# Fitting a nanobody to an HNH domain protein

How do you grip a surface where oily side chains sit right beside charged ones? That was the problem posed by this site on an HNH domain-containing protein from the Chryseobacterium group. Covering hydrophobic groups pays, but burying a charge without a partner costs. All the structures and binding changes I describe were predicted by computer, not observed.

The target sequence: MNFNSTEKEIIQKYLSKEILDWSDDELKPIRDKIKHTLKVFWQEQCCYCNRGMEDEFDMIIDIEHILPKSKFRDLTFNYMNLSLSCKRCNMKIKKEKIDFIIDILTAKIDFTDKTNYKFIHPNFDVYKANMHYVNATLDDKKFIKYLPKTPKGEFTYTYFSLDRIERSTFNEIQGVNKNLEDNTDSIPLDIFESLNEILKDV

The starting nanobody, numbered sequentially rather than by an antibody scheme: QVQLVESGGGLVQPGGSLRLSCAASRSGLLYGFMGWYRQAPGKERESVASHDREEGAKYADSVKGRFTISRDNAKNTVYLQMNSLKPEDTAVYYCTTVALPRPEKSWGQGTQVTVSS

The two are predicted to dock like this:
Amino acid sequence: MNFNSTEKEIIQKYLSKEILDWSDDELKPIRDKIKHTLKVFWQEQCCYCNRGMEDEFDMIIDIEHILPKSKFRDLTFNYMNLSLSCKRCNMKIKKEKIDFIIDILTAKIDFTDKTNYKFIHPNFDVYKANMHYVNATLDDKKFIKYLPKTPKGEFTYTYFSLDRIERSTFNEIQGVNKNLEDNTDSIPLDIFESLNEILKDV
Amino acid sequence: QVQLVESGGGLVQPGGSLRLSCAASRSGLLYGFMGWYRQAPGKERESVASHDREEGAKYADSVKGRFTISRDNAKNTVYLQMNSLKPEDTAVYYCTTVALPRPEKSWGQGTQVTVSS
């Protein structure tokens, strides 16, 4: 992500203020450039819960400061501290908390060490090495599950209350499919085999 | 793949100086994050200093005013000048960087610094 000289002047002017207002209209070209760049790269998915527009209509995904700008002013425009998050994960749960950092003094010097974070770091960790997000729909049946694989995965699951997102309506339709475990013929074989491989460790 | 080679460690008396060097195998360090960590026996690894091209140098409180981080982009090398060394500075010192465009942290093998009379 490259800023030209005009953009750098806007950033420097913003950072020189005693009180920072991310919503400042003068910052709009900067915010728009950051958001566009991140959306092209990350397919508009939340960096914490991995949900996107396919999972929920009108889901708002916006710029995420992984280390909050209120406590890490110098990282406000640092590409490695930027990602995308949904309102639920950012505004309702994480907010400006830093209790996911193991050693705050280390983070002030070098924020790039993934071992200094209790949760899955959006930019320094590999999400699928730590947790799988499963979203499967068959007609009117839904299956949404998070499968933590590591201590970071389990911390992330609890920290963002991902259990509240999980859903399974497959077991709730007994009258339509009372032998759901035995009646796999209604699910395409390749989908069934993929789901079984993913779910075999659940 | 970025490889990091530290040098300049050794045995020095209290109050002495050492200059650590960290050479990278590629020029990918020119715009990246560079840092120094240390790990003393029986202690956890701790960040000592960092340098970011846009944000400059940062230091742990225990080394401010004694240690100076610098870089030479033409040589793909970062330095840690350590002055007024104390026995508490005895540790293995590690160089680290984050390569772009996909940020991934790389570590050197470390160099021993021993401050002892």
């Amino acid at each position: 992500m490259n800023f030209n000289s005009t953009e750098k002047e806007i950033i420097q002017k913003y950072l020189s203020k005693e009180i920072l207002d991310w919503s400042d209209d003068e910052l709009k070209p900067i915010r728009d450039k950051i958001k566009h760049t991140l959306k092209v790269f990350w397919q508009e998915q939340c960096c914490y819960c991995n949900r996107g527009m396919e999972d929920e209509f009108d889901m708002i995904i916006d710029i995420e400061h992984i280390l909050p700008k209120s406590k890490f002013r110098d990282l406000t425009f640092n590409y490695m501290n930027l990602s995308l998050s949904c309102k639920r994960c950012n505004m309702k749960i994480k907010k400006e908390k830093i209790d996911f950092i193991i050693d705050i003094l280390t983070a002030k010097i070098d924020f790039t060490d993934k071992t200094n974070y209790k949760f899955i770091h959006p930019n320094f960790d590999v999400y699928k090495a730590n947790m799988h997000y499963v979203n499967a729909t068959l007609d009117d049946k839904k299956f949404i599950k998070y499968l933590p694989k590591t201590p970071k995965g389990e911390f992330t699951y609890t920290y963002f209350s991902l259990d509240r997102i999980e859903r399974s309506t497959f077991n709730e339709i007994q009258g339509v499919n009372k032998n759901l475990e035995d009646n796999t013929d209604s699910i395409p074989l390749d989908i069934f085999e993929s789901l079984n491989e993913i779910l075999k460790d659940v | 793949q970025v490889q990091l080679v530290e040098s300049g460690g050794g045995l020095v008396q209290p109050g002495g100086s050492l200059r650590l060097s960290c050479a990278a195998s590629r020029s990918g360090l020119l715009y990246g994050f560079m840092g120094w960590y240390r790990q003393a026996p029986g202690k956890e690894r701790e960040s000592v200093a960092s340098h970011d091209r846009e944000e400059g140098a940062k230091y742990a409180d225990s080394v401010k005013g004694r240690f100076t981080i610098s870089r030479d982009n033409a040589k793909n090398t970062v330095y840690l000048q350590m002055n007024s060394l104390k026995p508490e500075d005895t540790a293995v010192y590690y160089c680290t960087t984050v390569a772009l465009p996909r940020p991934e942290k790389s570590w050197g093998q470390g160099t021993q610094v021993t401050v002892s009379s």

Initially, the binder's Phe33, Tyr37 and Lys105 gathered around target Asp110. Its Ser47, Ser50 and Lys58 met target Ile109, while its CDR3 loop lay against target Tyr79, Met80, Thr112 and Phe124. Each round changed the baseline, meaning the best binder so far.

## Glu54Gln/Glu55Val

Against the target, the Glu54Gln/Glu55Val form was predicted to outperform the starting design. In CDR2, Glu54 had lacked a steady partner, and Gln54 only grazed target Phe77 and Asn78. Position 55 traded a hydrogen bond to target Asn78 for valine's contact with target Asp74. Shedding two negative charges near that aspartate may have helped, though neither change was tested alone. This became the baseline.

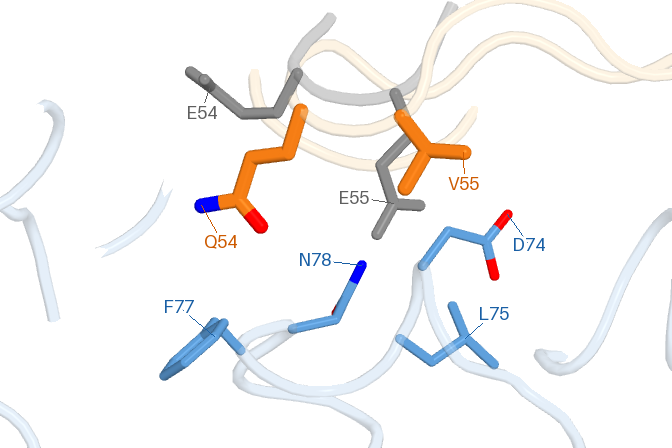
Glu54Gln/Glu55Val near target Asp74, Leu75, Phe77 and Asn78, with old side chains gray, new ones orange and target residues blue. Dashes in these pictures mark polar contacts in a single prediction; only those that persist from model to model count as bonds in the text.

## Val98Ile/Pro101Phe

Upon Val98Ile/Pro101Phe, the modelled complex formed far less readily. In CDR3, Ile98 kept valine's contacts with target Met80 and Thr112 and added Phe124. Pro101 had brushed target Tyr79, whereas Phe101 reached Phe41 and Trp42. But the binder's Ser50 lost its packing against target Ile109, and its Lys58 lost a hydrogen bond to the target's Lys108 backbone. The added bulk perhaps shifted the binder, and the baseline stayed.

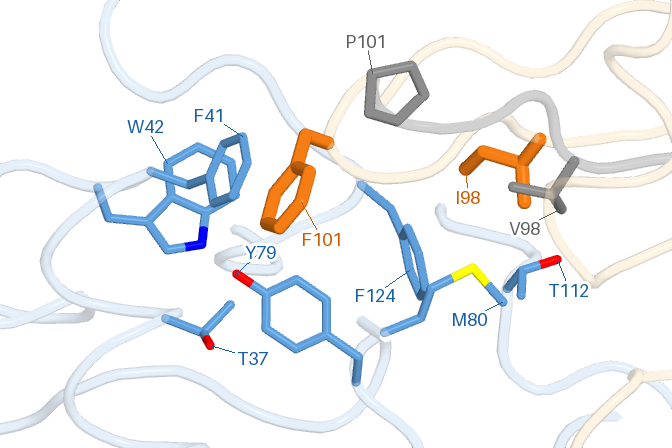
Val98Ile/Pro101Phe with target Phe41, Trp42, Tyr79, Met80, Thr112 and Phe124.

## Pro101Arg

Pro101Arg was expected to weaken the complex. Like phenylalanine, arginine left target Tyr79 for Phe41. Proline restricts the backbone, so its value may have lain in shaping CDR3. It was retained.

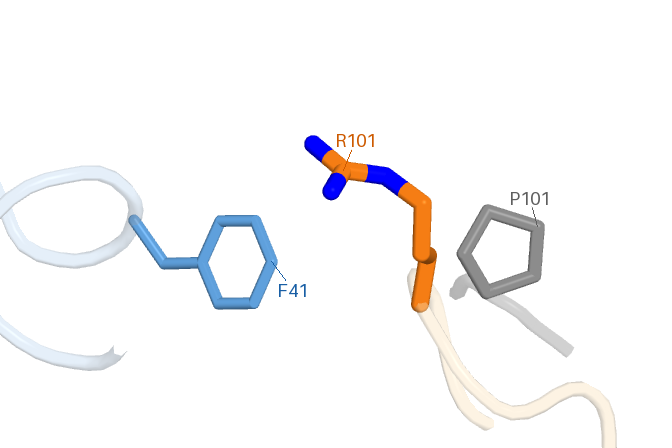
Pro101Arg beside target Phe41.

## Ser50Gly

The Ser50Gly form performed better than the baseline in the prediction. This CDR2 serine had rested on target Ile109 and hydrogen-bonded to its backbone; glycine hardly touched it. The binder's Lys58 also lost its bond to the target's Lys108 backbone.

So where was the gain? The binder's Gln54 now met target Asn78 and bonded to the Phe77 backbone, while the binder's Pro101 backbone bonded to target Tyr79. Removing a side chain may have let the loops settle more comfortably. Gly50 was carried forward.

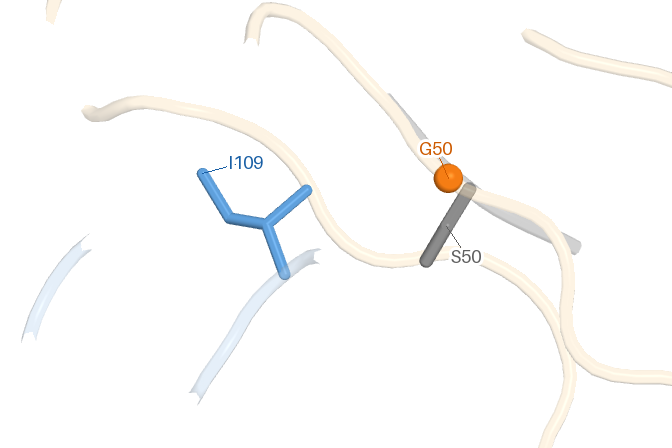
Ser50Gly beside target Ile109.

## Tyr31Phe/Pro103Tyr

With Tyr31Phe/Pro103Tyr, the complex was predicted to form more readily. Position 31, in CDR1, had no lasting target contact either way. In CDR3, Pro103 had by now touched only target Phe124. Tyrosine lay against Met80, Asn123 and Phe124 and hydrogen-bonded to the target's Tyr79 backbone, although the binder's Pro101 lost its own bond. A broad ring covering this largely hydrophobic patch was the likely explanation, but it was not isolated. Both changes joined the baseline.

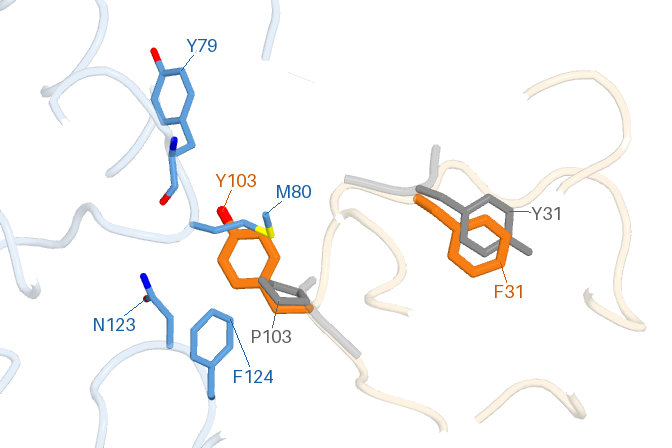
Tyr31Phe/Pro103Tyr with target Tyr79, Met80, Asn123 and Phe124.

## Gly32Ser/Lys58Thr

Gly32Ser/Lys58Thr was expected to weaken binding. In CDR1, Ser32 pressed on target Met80, which glycine had only skimmed, and the binder's Leu100 lost that contact. In CDR2, Thr58 still met target Ile109 but could not replace lysine's salt bridge to Asp74. Either loss could have mattered, and the pair was dropped.

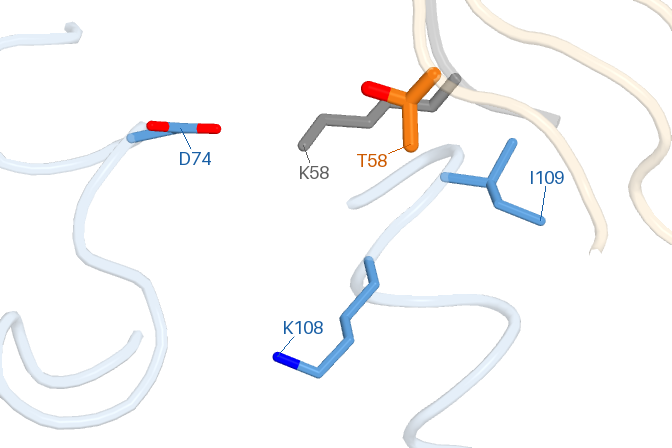
Lys58Thr with target Asp74, Lys108 and Ile109.

## Gly50Asp/Lys58Glu

The Gly50Asp/Lys58Glu form was predicted to perform far worse than the baseline. No reliable binding arrangement emerged, so I can reason only from the old contacts. One carboxylate replaced the lysine paired with target Asp74, and another replaced the glycine beside hydrophobic target Ile109. Repulsion and charge burial were plausible costs. Neither change was kept.

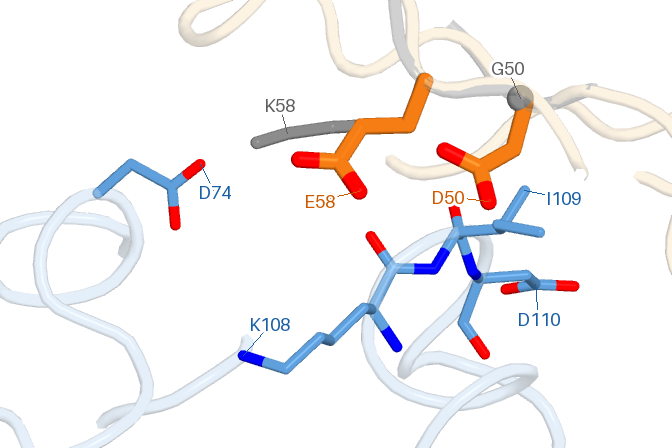
Gly50Asp/Lys58Glu laid onto the earlier design's pose, with target Asp74, Lys108, Ile109 and Asp110.

## Gly32Val/Tyr59Phe

After Gly32Val/Tyr59Phe, the computed complex formed less readily. Position 59, in CDR2, remained in marginal contact with target Ile109. Val32, like serine, leaned on target Met80 while the binder's Leu100 lost it. The binder's Tyr103 also lost its bond to target Tyr79, and its Lys105 stopped packing against target Thr112. A side chain at 32 seemed to crowd CDR3. The baseline held.

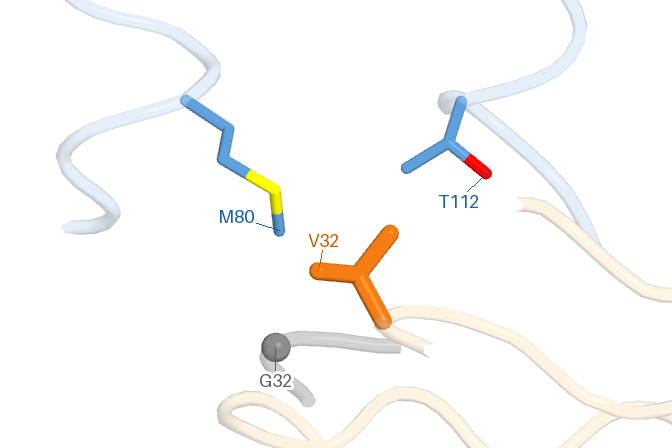
Gly32Val near target Met80 and Thr112.

## Gly32Val/Lys105Ile

Gly32Val/Lys105Ile was expected to weaken the complex greatly. Val32 again took over target Met80 from the binder's Leu100. In CDR3, Lys105 had formed a salt bridge with target Asp110, hydrogen-bonded to Thr112 and lain against Thr112 and Asp113; isoleucine kept only the Asp113 contact. The drop exceeded that of the previous Val32 round, suggesting that this acidic loop needed the lysine. The pair was discarded.

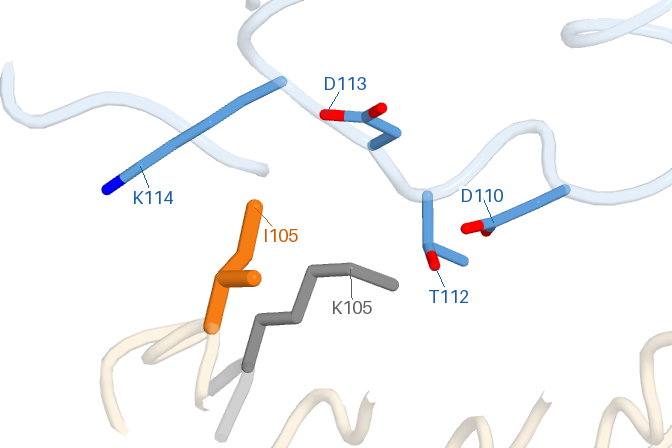
Lys105Ile with target Asp110, Thr112, Asp113 and Lys114.

## Lys58Ile/Lys105Leu

Against the target, the Lys58Ile/Lys105Leu form fared far worse in the prediction. It could not be placed with confidence. Hydrocarbon side chains could sustain neither salt bridge, to target Asp74 or Asp110, which probably removed two anchors at once. Both lysines stayed.

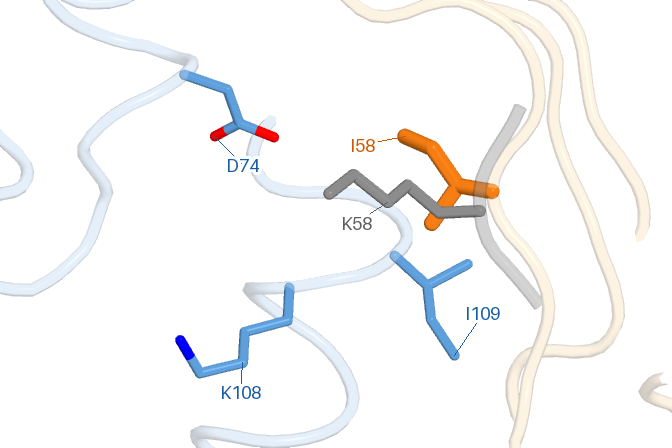
Lys58Ile laid onto the earlier design's pose, with target Asp74, Lys108 and Ile109.

## Phe33Tyr/Tyr59Lys

Upon Phe33Tyr/Tyr59Lys, the modelled complex formed about as readily as before. In CDR1, Tyr33 preserved the ring's contacts with target Asp110 and Thr112 and added a hydrogen bond to the Ile109 backbone. Position 59 still only brushed target Ile109, and the binder's Lys58 regained its bond to target Lys108. The extra bonds brought no clear benefit, perhaps because they merely replaced bonds to water. The baseline was unchanged.

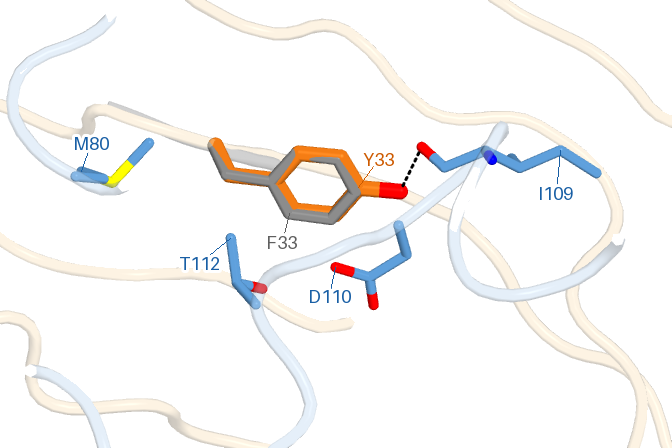
Phe33Tyr with target Met80, Ile109, Asp110 and Thr112.

## Tyr103Phe

Tyr103Phe was expected to leave binding essentially unchanged. Phenylalanine gave up the hydrogen bond to the target's Tyr79 backbone but nestled against Tyr79, Met80, Asn123 and Phe124. The ring therefore appeared to matter more than the hydroxyl. Tyrosine remained in the baseline.

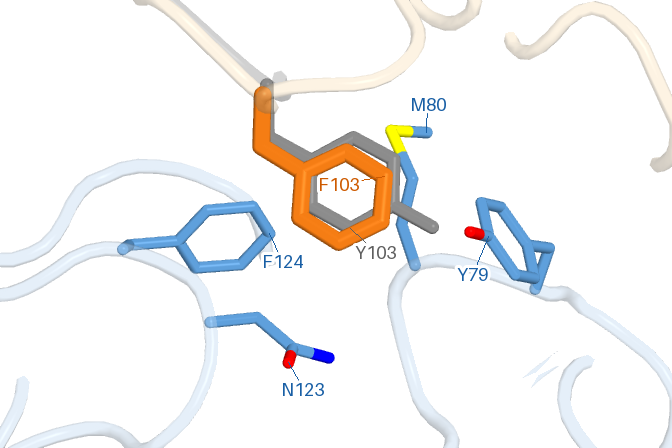
Tyr103Phe with target Tyr79, Met80, Asn123 and Phe124.

## Asp52Glu

The Asp52Glu form was predicted to perform on a par with the baseline. This longer CDR2 side chain kept the hydrogen bond to target Asn78 and reached Met80 and Phe111. The binder's Gln54 switched its bond from the target's Phe77 backbone to Asn78. With no net gain, aspartate stayed.

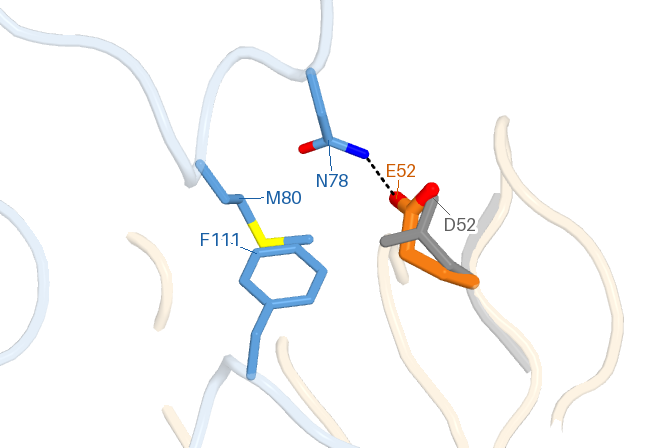
Asp52Glu with target Asn78, Met80 and Phe111.

## Asp52Met

With Asp52Met, the complex was predicted to form about as readily. Methionine exchanged the bond to target Asn78 for contact with Leu75 and Phe111, while the binder's Gln54 lost its hold on target Phe77 and Asn78. Hydrophobic packing apparently offset the polar losses. The change was not adopted.

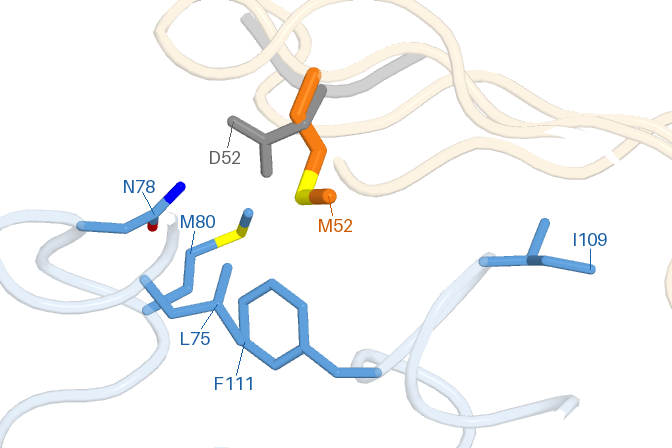
Asp52Met with target Leu75, Asn78, Met80, Ile109 and Phe111.

## Asp52Gln/Tyr103Val

Asp52Gln/Tyr103Val was expected to weaken the complex. Gln52 left target Asn78 to touch Phe111 and bond to the Ile109 backbone, and the binder's Gln54 again lost its contacts. Val103 kept target Met80 and Phe124 but lost Tyr79 and Asn123. Since position 52 had tolerated other changes, I suspect the missing ring, though the pair could not prove it. The baseline stood.

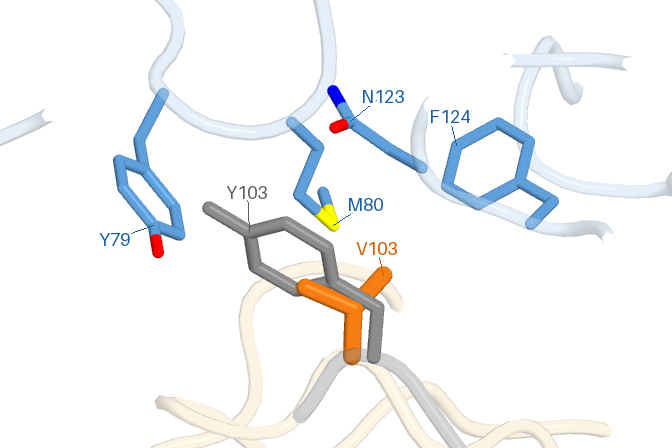
Tyr103Val with target Tyr79, Met80, Asn123 and Phe124.

## Lys58Ser/Tyr103Glu

The Lys58Ser/Tyr103Glu form performed worse than the baseline in the prediction. Ser58 retained target Ile109 but lost the Asp74 salt bridge. Glu103 found no stable partner, plausibly because a carboxylate suited the hydrophobic patch poorly. The binder's Arg102 gained hydrogen bonds to target Tyr79 and Asn123, but these did not rescue the pair, which was dropped.

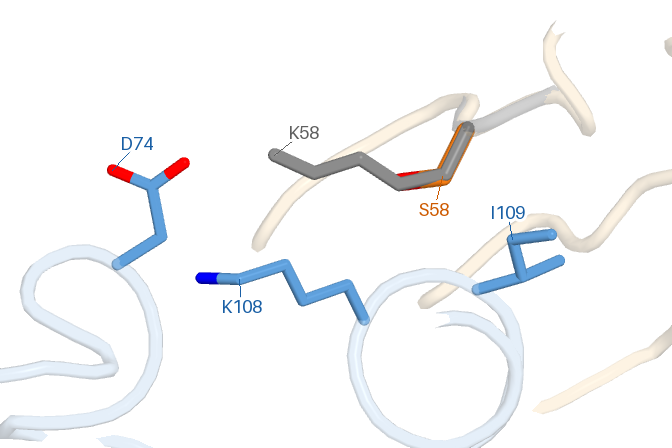
Lys58Ser with target Asp74, Lys108 and Ile109.

## What this target wants

The best design carried Tyr31Phe/Ser50Gly/Glu54Gln/Glu55Val/Pro103Tyr. It was predicted to bind far better than the start, with a confidently modelled interface.

Its sequence: QVQLVESGGGLVQPGGSLRLSCAASRSGLLFGFMGWYRQAPGKERESVAGHDRQVGAKYADSVKGRFTISRDNAKNTVYLQMNSLKPEDTAVYYCTTVALPRYEKSWGQGTQVTVSS

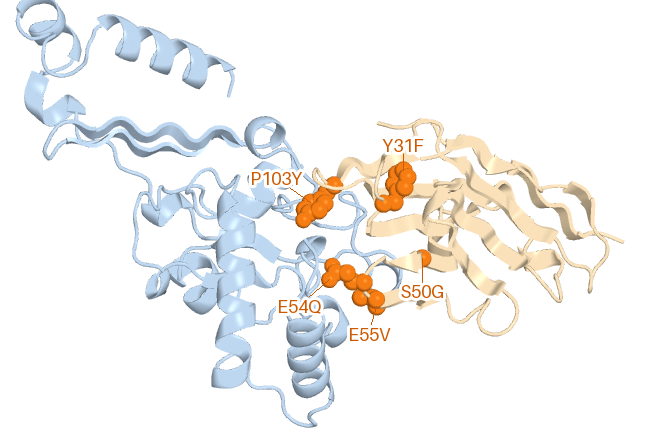
The whole final complex, with the target pale blue, the binder pale orange and side chains that differ from the start as orange spheres.

The predictions favored lysines at binder positions 58 and 105, paired with target Asp74 and Asp110, and an aromatic ring at 103 over target Met80, Asn123 and Phe124. The binder's Val98 and Leu100 also covered Met80, its Phe33 and Tyr37 met Asp110, and its Ser47 met Ile109.

They also favored glycine at binder positions 32 and 50, proline at 101, and the neutral Gln54/Val55 pair near target Asp74 and Asn78. Position 52 accepted aspartate, glutamate or methionine.

Although much of the evidence came from paired changes, the predictions argued against removing either lysine, placing acids at 50, 58 or 103, and adding bulk at 32 or 101. Extra contacts alone did not ensure better predicted binding, particularly when existing ones were lost.